# A three-helix minibinder against a Bacillaceae VOC family protein

The binder covered a largely hydrophobic surface of a VOC family protein from Bacillaceae, made up of strand side chains bordered by helices and loops. All structures here were computed, and the binding outcomes reflect scoring of those modelled interfaces rather than measurement.

Target sequence, possibly one domain of the protein: MEQLAFVVKDLDAAADAYSKLLGVEKPPIIHSGSADITNVIYKGKPTEGKSKYMFINTPLIQIELIEPGESPCTWKDHLETYGEGVHHISFVVKDMEAKMKMLEEMGYPVIQTGNFFNGKGRYAYMDTKATFKVIIELLERYDE

Starting binder, 63 residues: SVELIRRAFDRLLARVDSGAWEPLFEFMRRLFELDDEEVAQLRREIRDKLEESKEWFDRLENP

Predicted structure:
């Protein structure tokens, strides 16, 4: 397990609260790139899927906070349906396509895929929340 | 927002400790083609990460 991620309504407020708690500078807020870079596919359809996000690095796990934009995406759907909370847990995998197919055969189809904005990997969110009460994210990192 | 994160660690730890996440660990067995010892190690590793992260946040709120 690499990451624990949350959807939030107001990322700037969360960054302020976290900065005060730690007594440090605010973590940088990162804006997602354009669709031609991110290539977000949500429920089989291309979308802008824009978001703002930030990382909080604990000693053993990365926390991600995500504020979704206006476009259709899994983060926006979660926020509207369940409110703020845990969206996904992440695992790095080899051969993400094979793992996605295996999960689909087990009854967990893909919800959303996208590219890392830095071009060094991709992700897939799997439809696992009904069973495990959390979405499983598969992460595939490319060789440089 | 910080309280949201802290309570999430409590809930996730409770799922590990109660056995509610045993179907998840069996799922991970199939996904990563793990044997019994590797699954036990994965369970311990996830539990330890959640517990230590929770303790880190608890210390920040209650120095």
């Amino acid at each position: 397990m690499e990451q624990l991620a949350f959807v939030v309504k107001d990322l700037d407020a969360a960054a302020d609260a976290y900065s005060k708690l730690l007594g440090v500078e605010k973590p940088p807020i990162i804006h997602s790139g354009s669709a031609d870079i991110t290539n977000v596919i949500y429920k089989g359809k291309p979308t802008e899927g824009k978001s703002k996000y930030m990382f909080i690095n604990t000693p053993l796990i990365q926390i991600e906070l995500i504020e979704p934009g206006e476009s259709p995406c899994t983060w926006k759907d979660h926020l509207e349906t369940y409110g703020e909370g845990v969206h996904h847990i992440s695992f790095v995998v080899k051969d993400m396509e094979a793992k996605m197919k295996m999960l689909e055969e087990m009854g967990y189809p893909v919800i959303q895929t996208g590219n890392f904005f830095n071009g060094k990997g991709r992700y897939a969110y799997m439809d696992t929340k009904a069973t495990f009460k959390v979405i499983i994210e598969l992460l595939e990192r490319y060789d440089e | 927002s910080v309280e949201l994160i802290r309570r999430a660690f409590d809930r996730l730890l409770a799922r590990v400790d109660s056995g509610a996440w045993e179907p998840l660990f069996e799922f991970m067995r199939r996904l990563f083609e793990l044997d019994d010892e590797e699954v036990a190690q994965l369970r311990r590793e996830i539990r330890d990460k959640l517990e230590e992260s929770k303790e880190w946040f608890d210390r920040l709120e209650n120095p």

Binder helix 1 lay over target Leu4, Phe6 and Ile63. Helix 2 covered target Phe91, Leu103, Met106 and Phe132, while helix 3 ran past target Met1, Leu22 and the loop around Pro59. Each mutant was built from, and compared with, the best binder so far, called the working design. All mutations refer to the binder.

## 1. R15W, L24V, E61Y

The mutant carrying R15W, L24V and E61Y was inferior by the score. Binder Leu24 in helix 2 had rested against target Phe132, whereas Arg15 in helix 1 only grazed target Phe132 and Lys133, and Glu61 in helix 3 only grazed target Leu21. A shorter valine may have loosened the packing, but the mutant could not be placed reliably, so the cause stayed open.

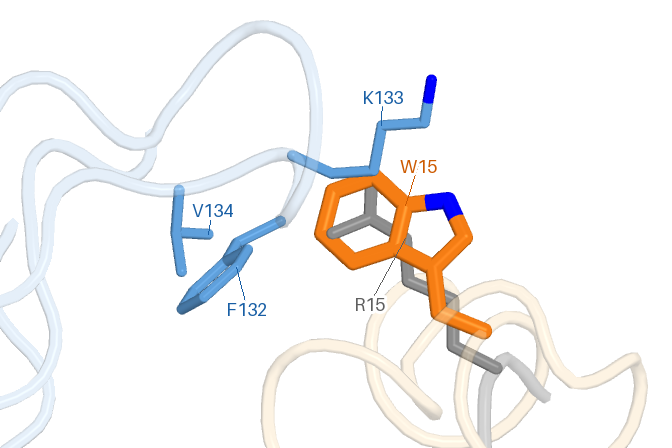
R15W near target Phe132, Lys133 and Val134, with the old side chain gray, the new one orange and target residues blue. Here and below, any dashes link polar atoms that lie close in one sampled model; the text follows the consensus of the predictions, so the two can differ.

## 2. R15Y

R15Y was predicted to bind more tightly. Where the binder's arginine had scarcely reached the target, Tyr15 lay against target Lys133. An aromatic ring can cover the aliphatic part of a lysine without bringing a second positive charge close, which may explain the gain. Binder Pro23 also picked up target Phe132, although binder Phe27, Phe32 and Ile46 lost contact with target Tyr108, Phe91 and Met1, respectively. This mutant became the working design.

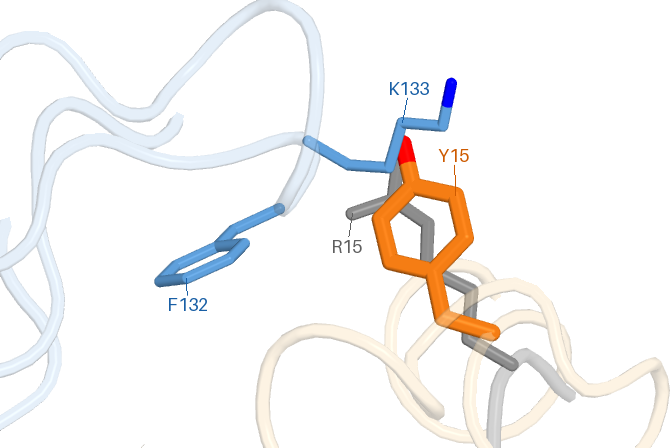
R15Y beside target Phe132 and Lys133.

## 3. V2P, I5A, F57L

With V2P, I5A and F57L, the modelled interface deteriorated sharply. Binder Val2 had contacted target Leu21, Ile5 had covered target Phe6 and Ile63, and Phe57 had met target Thr58 and Ile63. No dependable binding mode emerged. Shrinking two side chains that shared target Ile63 plausibly left a gap between helices 1 and 3.

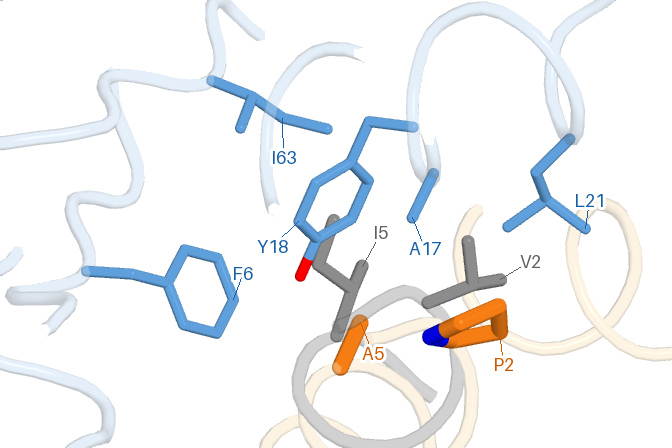
I5A and V2P with target Phe6, Tyr18, Leu21 and Ile63.

## 4. Y15W, L24F, E33D

Y15W, L24F and E33D together were computed to be strongly unfavorable. Binder Tyr15 had leaned on target Lys133 and Leu24 on target Phe91 and Phe132, while Glu33, in a loop, had no consistent partner. The larger rings may have crowded these sites, though the mutant's position was too uncertain to show it.

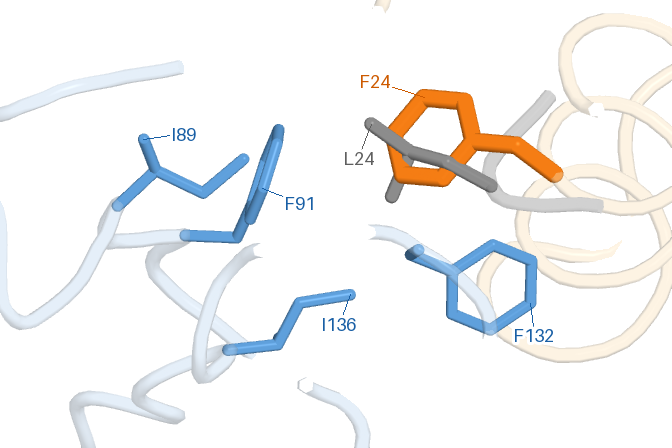
L24F among target Ile89, Phe91, Phe132 and Ile136.

## 5. I5R, L24K, R30L, E52Q

Predicted binding was much weaker with I5R, L24K, R30L and E52Q, and the complex was poorly defined. Binder Arg30 and Glu52 had touched target Met106 and Leu60, respectively. The likelier liabilities were the charges replacing binder Ile5, over target Phe6 and Ile63, and Leu24, against target Phe91 and Phe132. Burying a charge among nonpolar groups strips away its water with little compensation.

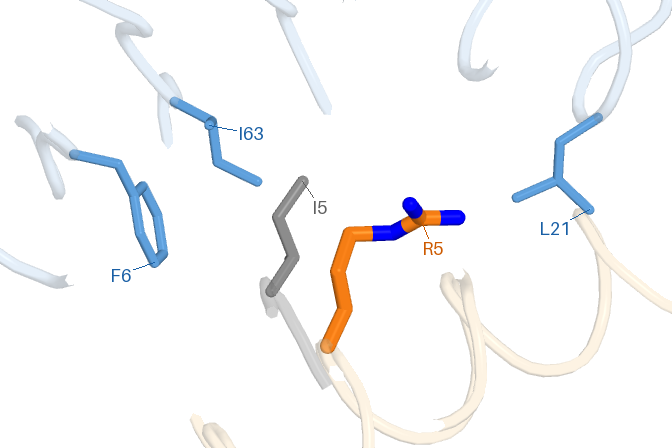
I5R, laid onto the earlier design's pose, near target Phe6, Leu21 and Ile63.

## 6. Y15L, L24F, F27E, L50G

The combination of Y15L, L24F, F27E and L50G was far inferior by the score. Binder Phe27 had sat among target Met102, Leu103, Met106 and Phe132, an unpromising environment for a carboxylate. Glycine removed the binder Leu50 side chain that covered target Met1 and may have destabilized helix 3. Because positions 15 and 24 also changed and no reliable arrangement was found, these effects could not be separated.

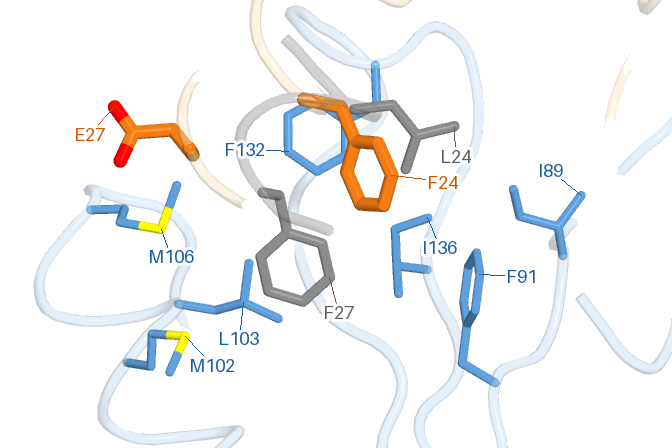
F27E and L24F, laid onto the earlier design's pose, with target Phe91, Leu103, Met106 and Phe132.

## 7. R30M

R30M alone was predicted to bind more weakly. In binder helix 2, Met30 lay against target Met106 just as Arg30 had, so the contacts did not explain the decline. Making this side chain more hydrophobic was evidently not enough to help.

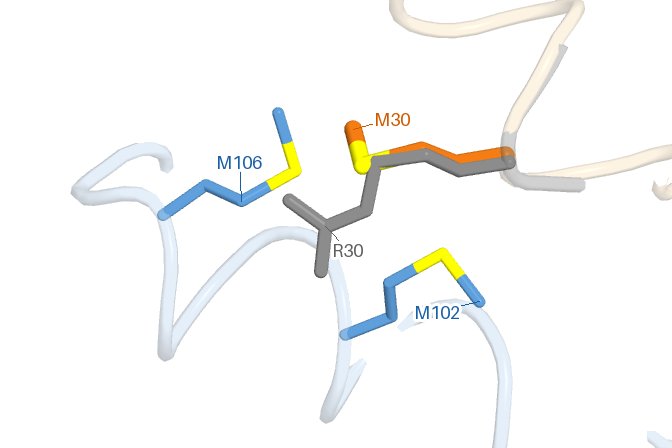
R30M beside target Met102 and Met106.

## 8. A8Y, L12M, F27Y, E52F

A8Y, L12M, F27Y and E52F caused a large deterioration of the modelled interface. Yet binder Tyr8 extended from target Phe6 to Gly85 and Val86, and Phe52 added target Pro59 to the existing contact with Leu60. Binder Met12 retained target Leu4, and Tyr27 kept the phenylalanine's partners. Binder Ile5 did lose target Ile63, but that hardly accounted for so large a drop. Reaching more of the target did not guarantee a better fit.

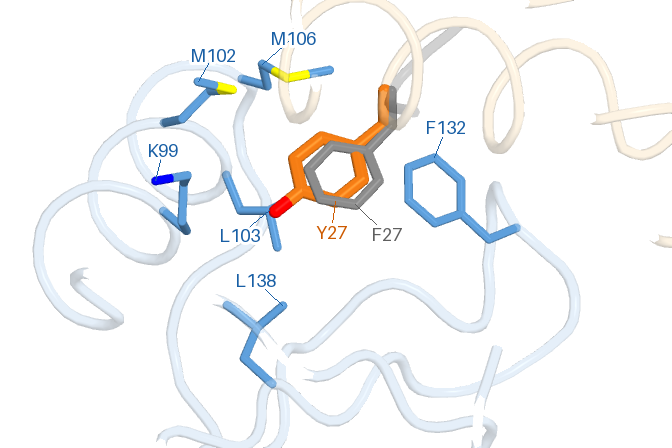
F27Y among target Met102, Leu103, Met106 and Phe132.

## 9. A20E, S53A, W56Y

A20E, S53A and W56Y left predicted binding essentially unchanged. In helix 2, binder Glu20 settled against the oppositely charged target Lys133, which alanine had hardly reached. In helix 3, binder Trp56 had covered target Leu22, Thr58 and Pro59, whereas Tyr56 merely brushed Leu22. Position 53 made only marginal contact before and after. A gain and a loss may have cancelled, and the working design was kept.

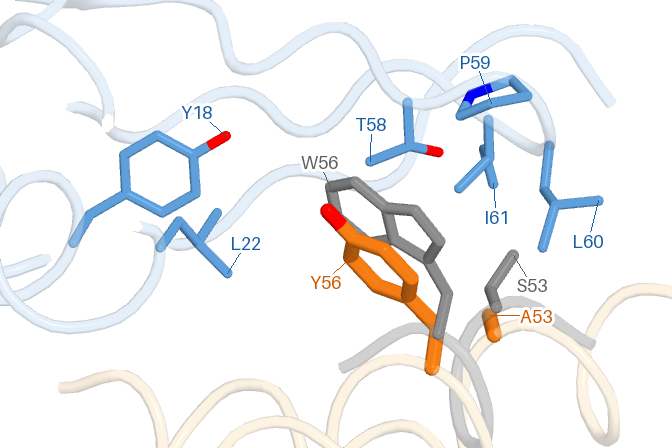
W56Y and S53A with target Leu22, Thr58, Pro59 and Leu60.

## 10. F9R, L12F, R30M

F9R, L12F and R30M were computed to be highly unfavorable, with no trustworthy placement on the target. Binder Phe9 had fitted against target Leu4, Ile61 and Ile63, a greasy patch that probably suited arginine poorly. Binder Leu12 had shared target Leu4, so a ring there could have added crowding. R30M had already been unfavorable alone.

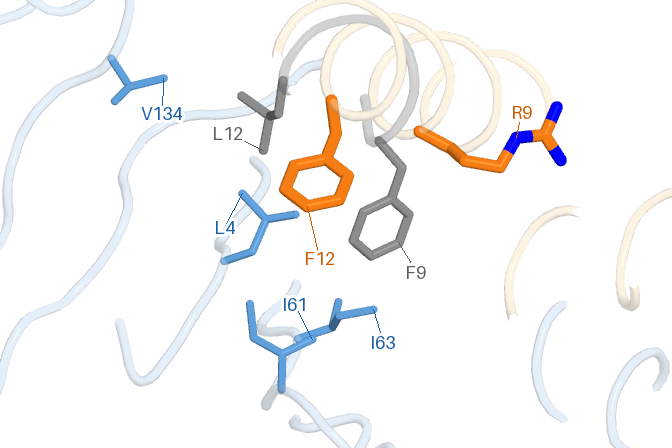
F9R and L12F, laid onto the earlier design's pose, near target Leu4, Ile61 and Ile63.

## 11. L4D

The single mutation L4D was inferior by the score. Binder Leu4, near the start of helix 1, had lain across target Phe6, Glu84 and Gly85. Asp4 gave up that packing and placed a negative charge close to target Glu84. Lost nonpolar contact and charge repulsion probably both contributed.

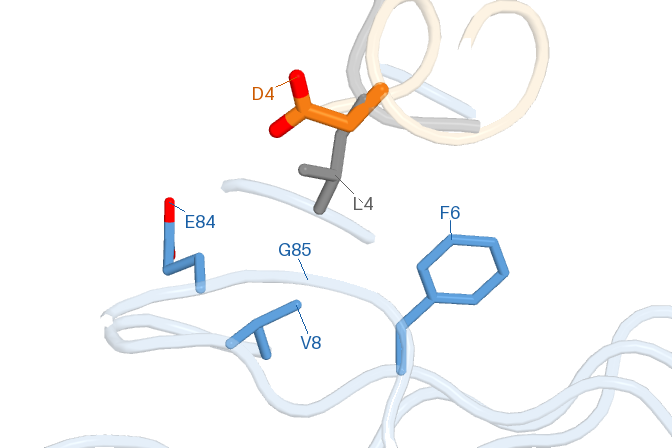
L4D near target Phe6, Glu84 and Gly85.

## 12. V2Y, A8L, Y15E, K49N

The mutant with V2Y, A8L, Y15E and K49N was predicted to bind far more weakly. Binder Lys49 in helix 3 had hydrogen-bonded to the backbone of target Met1 and touched target Leu60, and asparagine may have been too short to do the same. The mutant also lost the ring facing target Lys133 and added bulk toward target Leu21 and Phe6. Its docking was too uncertain to single out a cause.

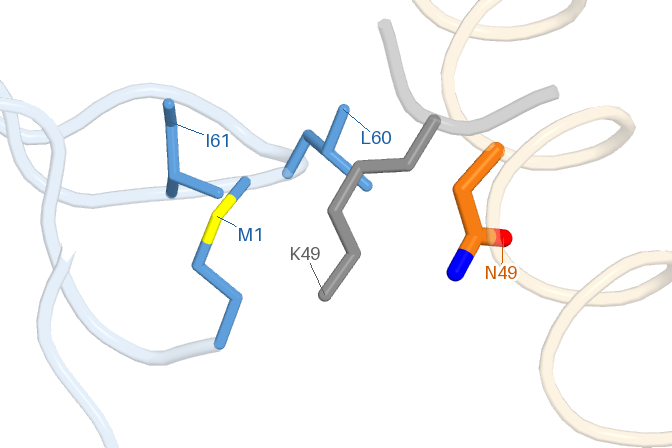
K49N with target Met1, Leu60 and Ile61.

## 13. V2F, F27M, E52A

With V2F, F27M and E52A, the modelled interface improved greatly. Binder Phe2 reached target Tyr18 as well as Leu21. Met27 kept target Leu103 and Phe132 but released Met102 and Met106, and Ala52 largely withdrew from target Leu60. Elsewhere, binder Trp21, Phe32 and Ile46 gained packing against target Phe132, Lys99 and Phe91, respectively, while Ile5 lost target Ile63.

A flexible methionine may have let helix 2 settle more closely, but no mutation was tested alone. All three passed into the new working design.

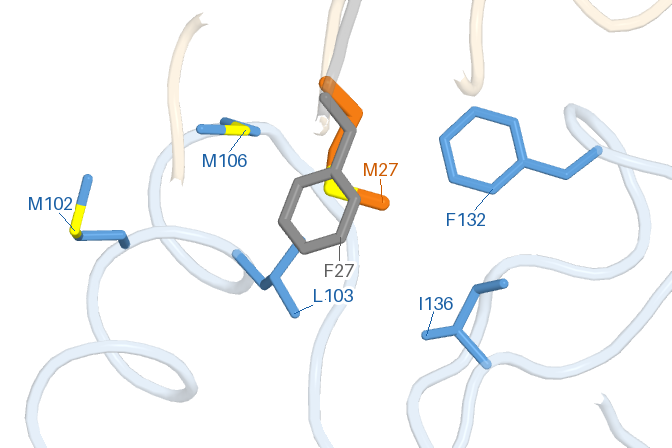
F27M among target Met102, Leu103, Met106 and Phe132.

## 14. F2P, L24F, K49N, L50G

F2P, L24F, K49N and L50G made the design markedly inferior by the score, and its orientation was unresolved. Proline replaced the binder ring on target Tyr18 and Leu21, and phenylalanine enlarged the side chain facing target Phe132 and Ile136. Binder Lys49 and Leu50 had both held target Met1, so changing them together may have released that end of the target.

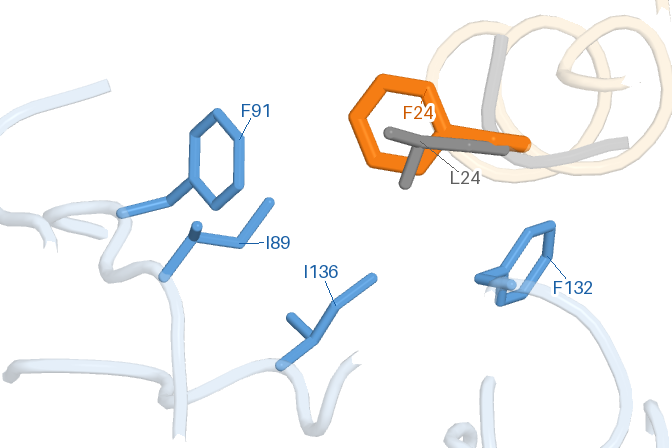
L24F with target Ile89, Phe91, Phe132 and Ile136.

## 15. F2V, Y15W, L24F, M27F

Much weaker binding was predicted for F2V, Y15W, L24F and M27F. This mutant reversed two mutations from mutant 13 and repeated two from mutant 4. Rings at binder positions 24 and 27 might have competed for room around target Phe132, although the model was too unreliable to confirm that.

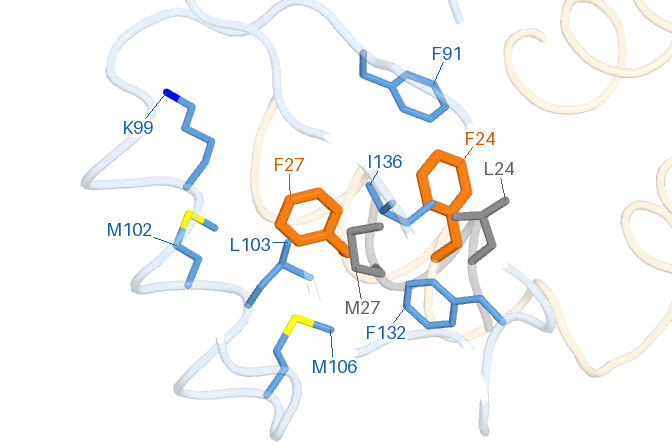
M27F and L24F near target Phe91, Leu103, Phe132 and Ile136.

## 16. V16I, A20E, D48R, S53A

V16I, A20E, D48R and S53A were computed to be favorable. In the working design, binder Ser53 had hydrogen-bonded to target Thr58, whereas Ala53 nestled against target Ile61, and neighboring binder Ala52 gained target Leu60. Binder Ile16 had no lasting target contact, and Glu20 and Arg48 only skimmed target Lys133 and Leu60, respectively. Binder Trp21 lost its packing on target Phe132, and Phe57 lost target Thr58.

Closer nonpolar packing along helix 3 may have helped. However, A20E and S53A had brought no net gain alongside W56Y in mutant 9, so the credit remained shared. All four mutations were kept.

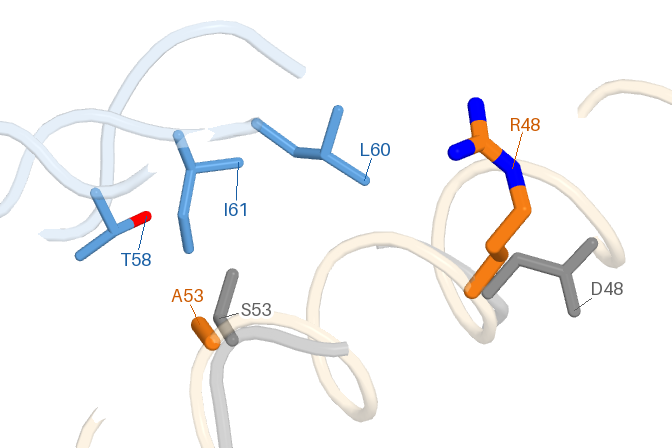
S53A and D48R beside target Thr58, Leu60 and Ile61.

## The final design

Mutant 16 was the best overall, with a confidently modelled interface and much tighter predicted binding than the start. It carried V2F, R15Y, V16I, A20E, F27M, D48R, E52A and S53A.

Final binder: SFELIRRAFDRLLAYIDSGEWEPLFEMMRRLFELDDEEVAQLRREIRRKLEAAKEWFDRLENP

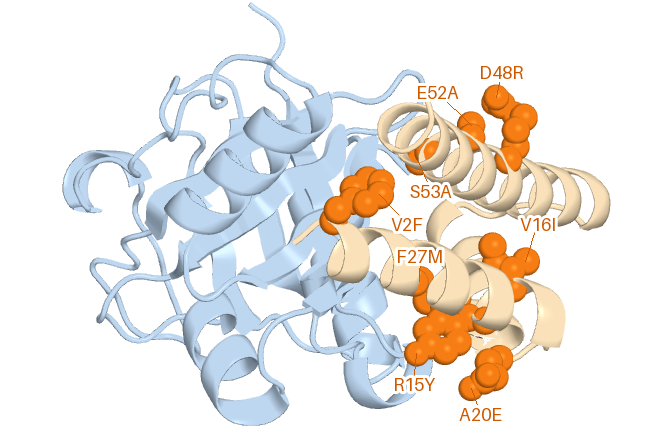
The whole final complex, with the target pale blue, the binder pale orange and side chains that differ from the start as orange spheres.

## What the target wants

The predictions favored well-fitted nonpolar side chains on all three binder helices. On helix 1, Leu4, Ile5 and a small Ala8 covered target Phe6, while Phe9 and Leu12 met target Leu4. Tyrosine was preferred to arginine at binder position 15, facing target Lys133, and this was the only gain traced to a single mutation.

On helix 2, the favored design had Trp21 hydrogen-bonded to the backbone of target Phe132, with Leu24 and Met27 against that residue's side chain. Binder Met28, Leu31 and Phe32 covered target Phe91, Leu103 and Val93, and arginine outperformed methionine at position 30. On helix 3, Ile46, Lys49 and Leu50 held target Met1, alanines at 52 and 53 fitted against target Leu60 and Ile61, and Trp56 and Phe57 covered target Pro59 and Ile63.

The predictions disfavored aspartate at binder position 4, beside target Glu84. Evidence from combined mutations, which was less direct, also argued against charges at binder positions 5, 9, 24 and 27, proline at 2, glycine at 50, and replacing Leu24 or Lys49.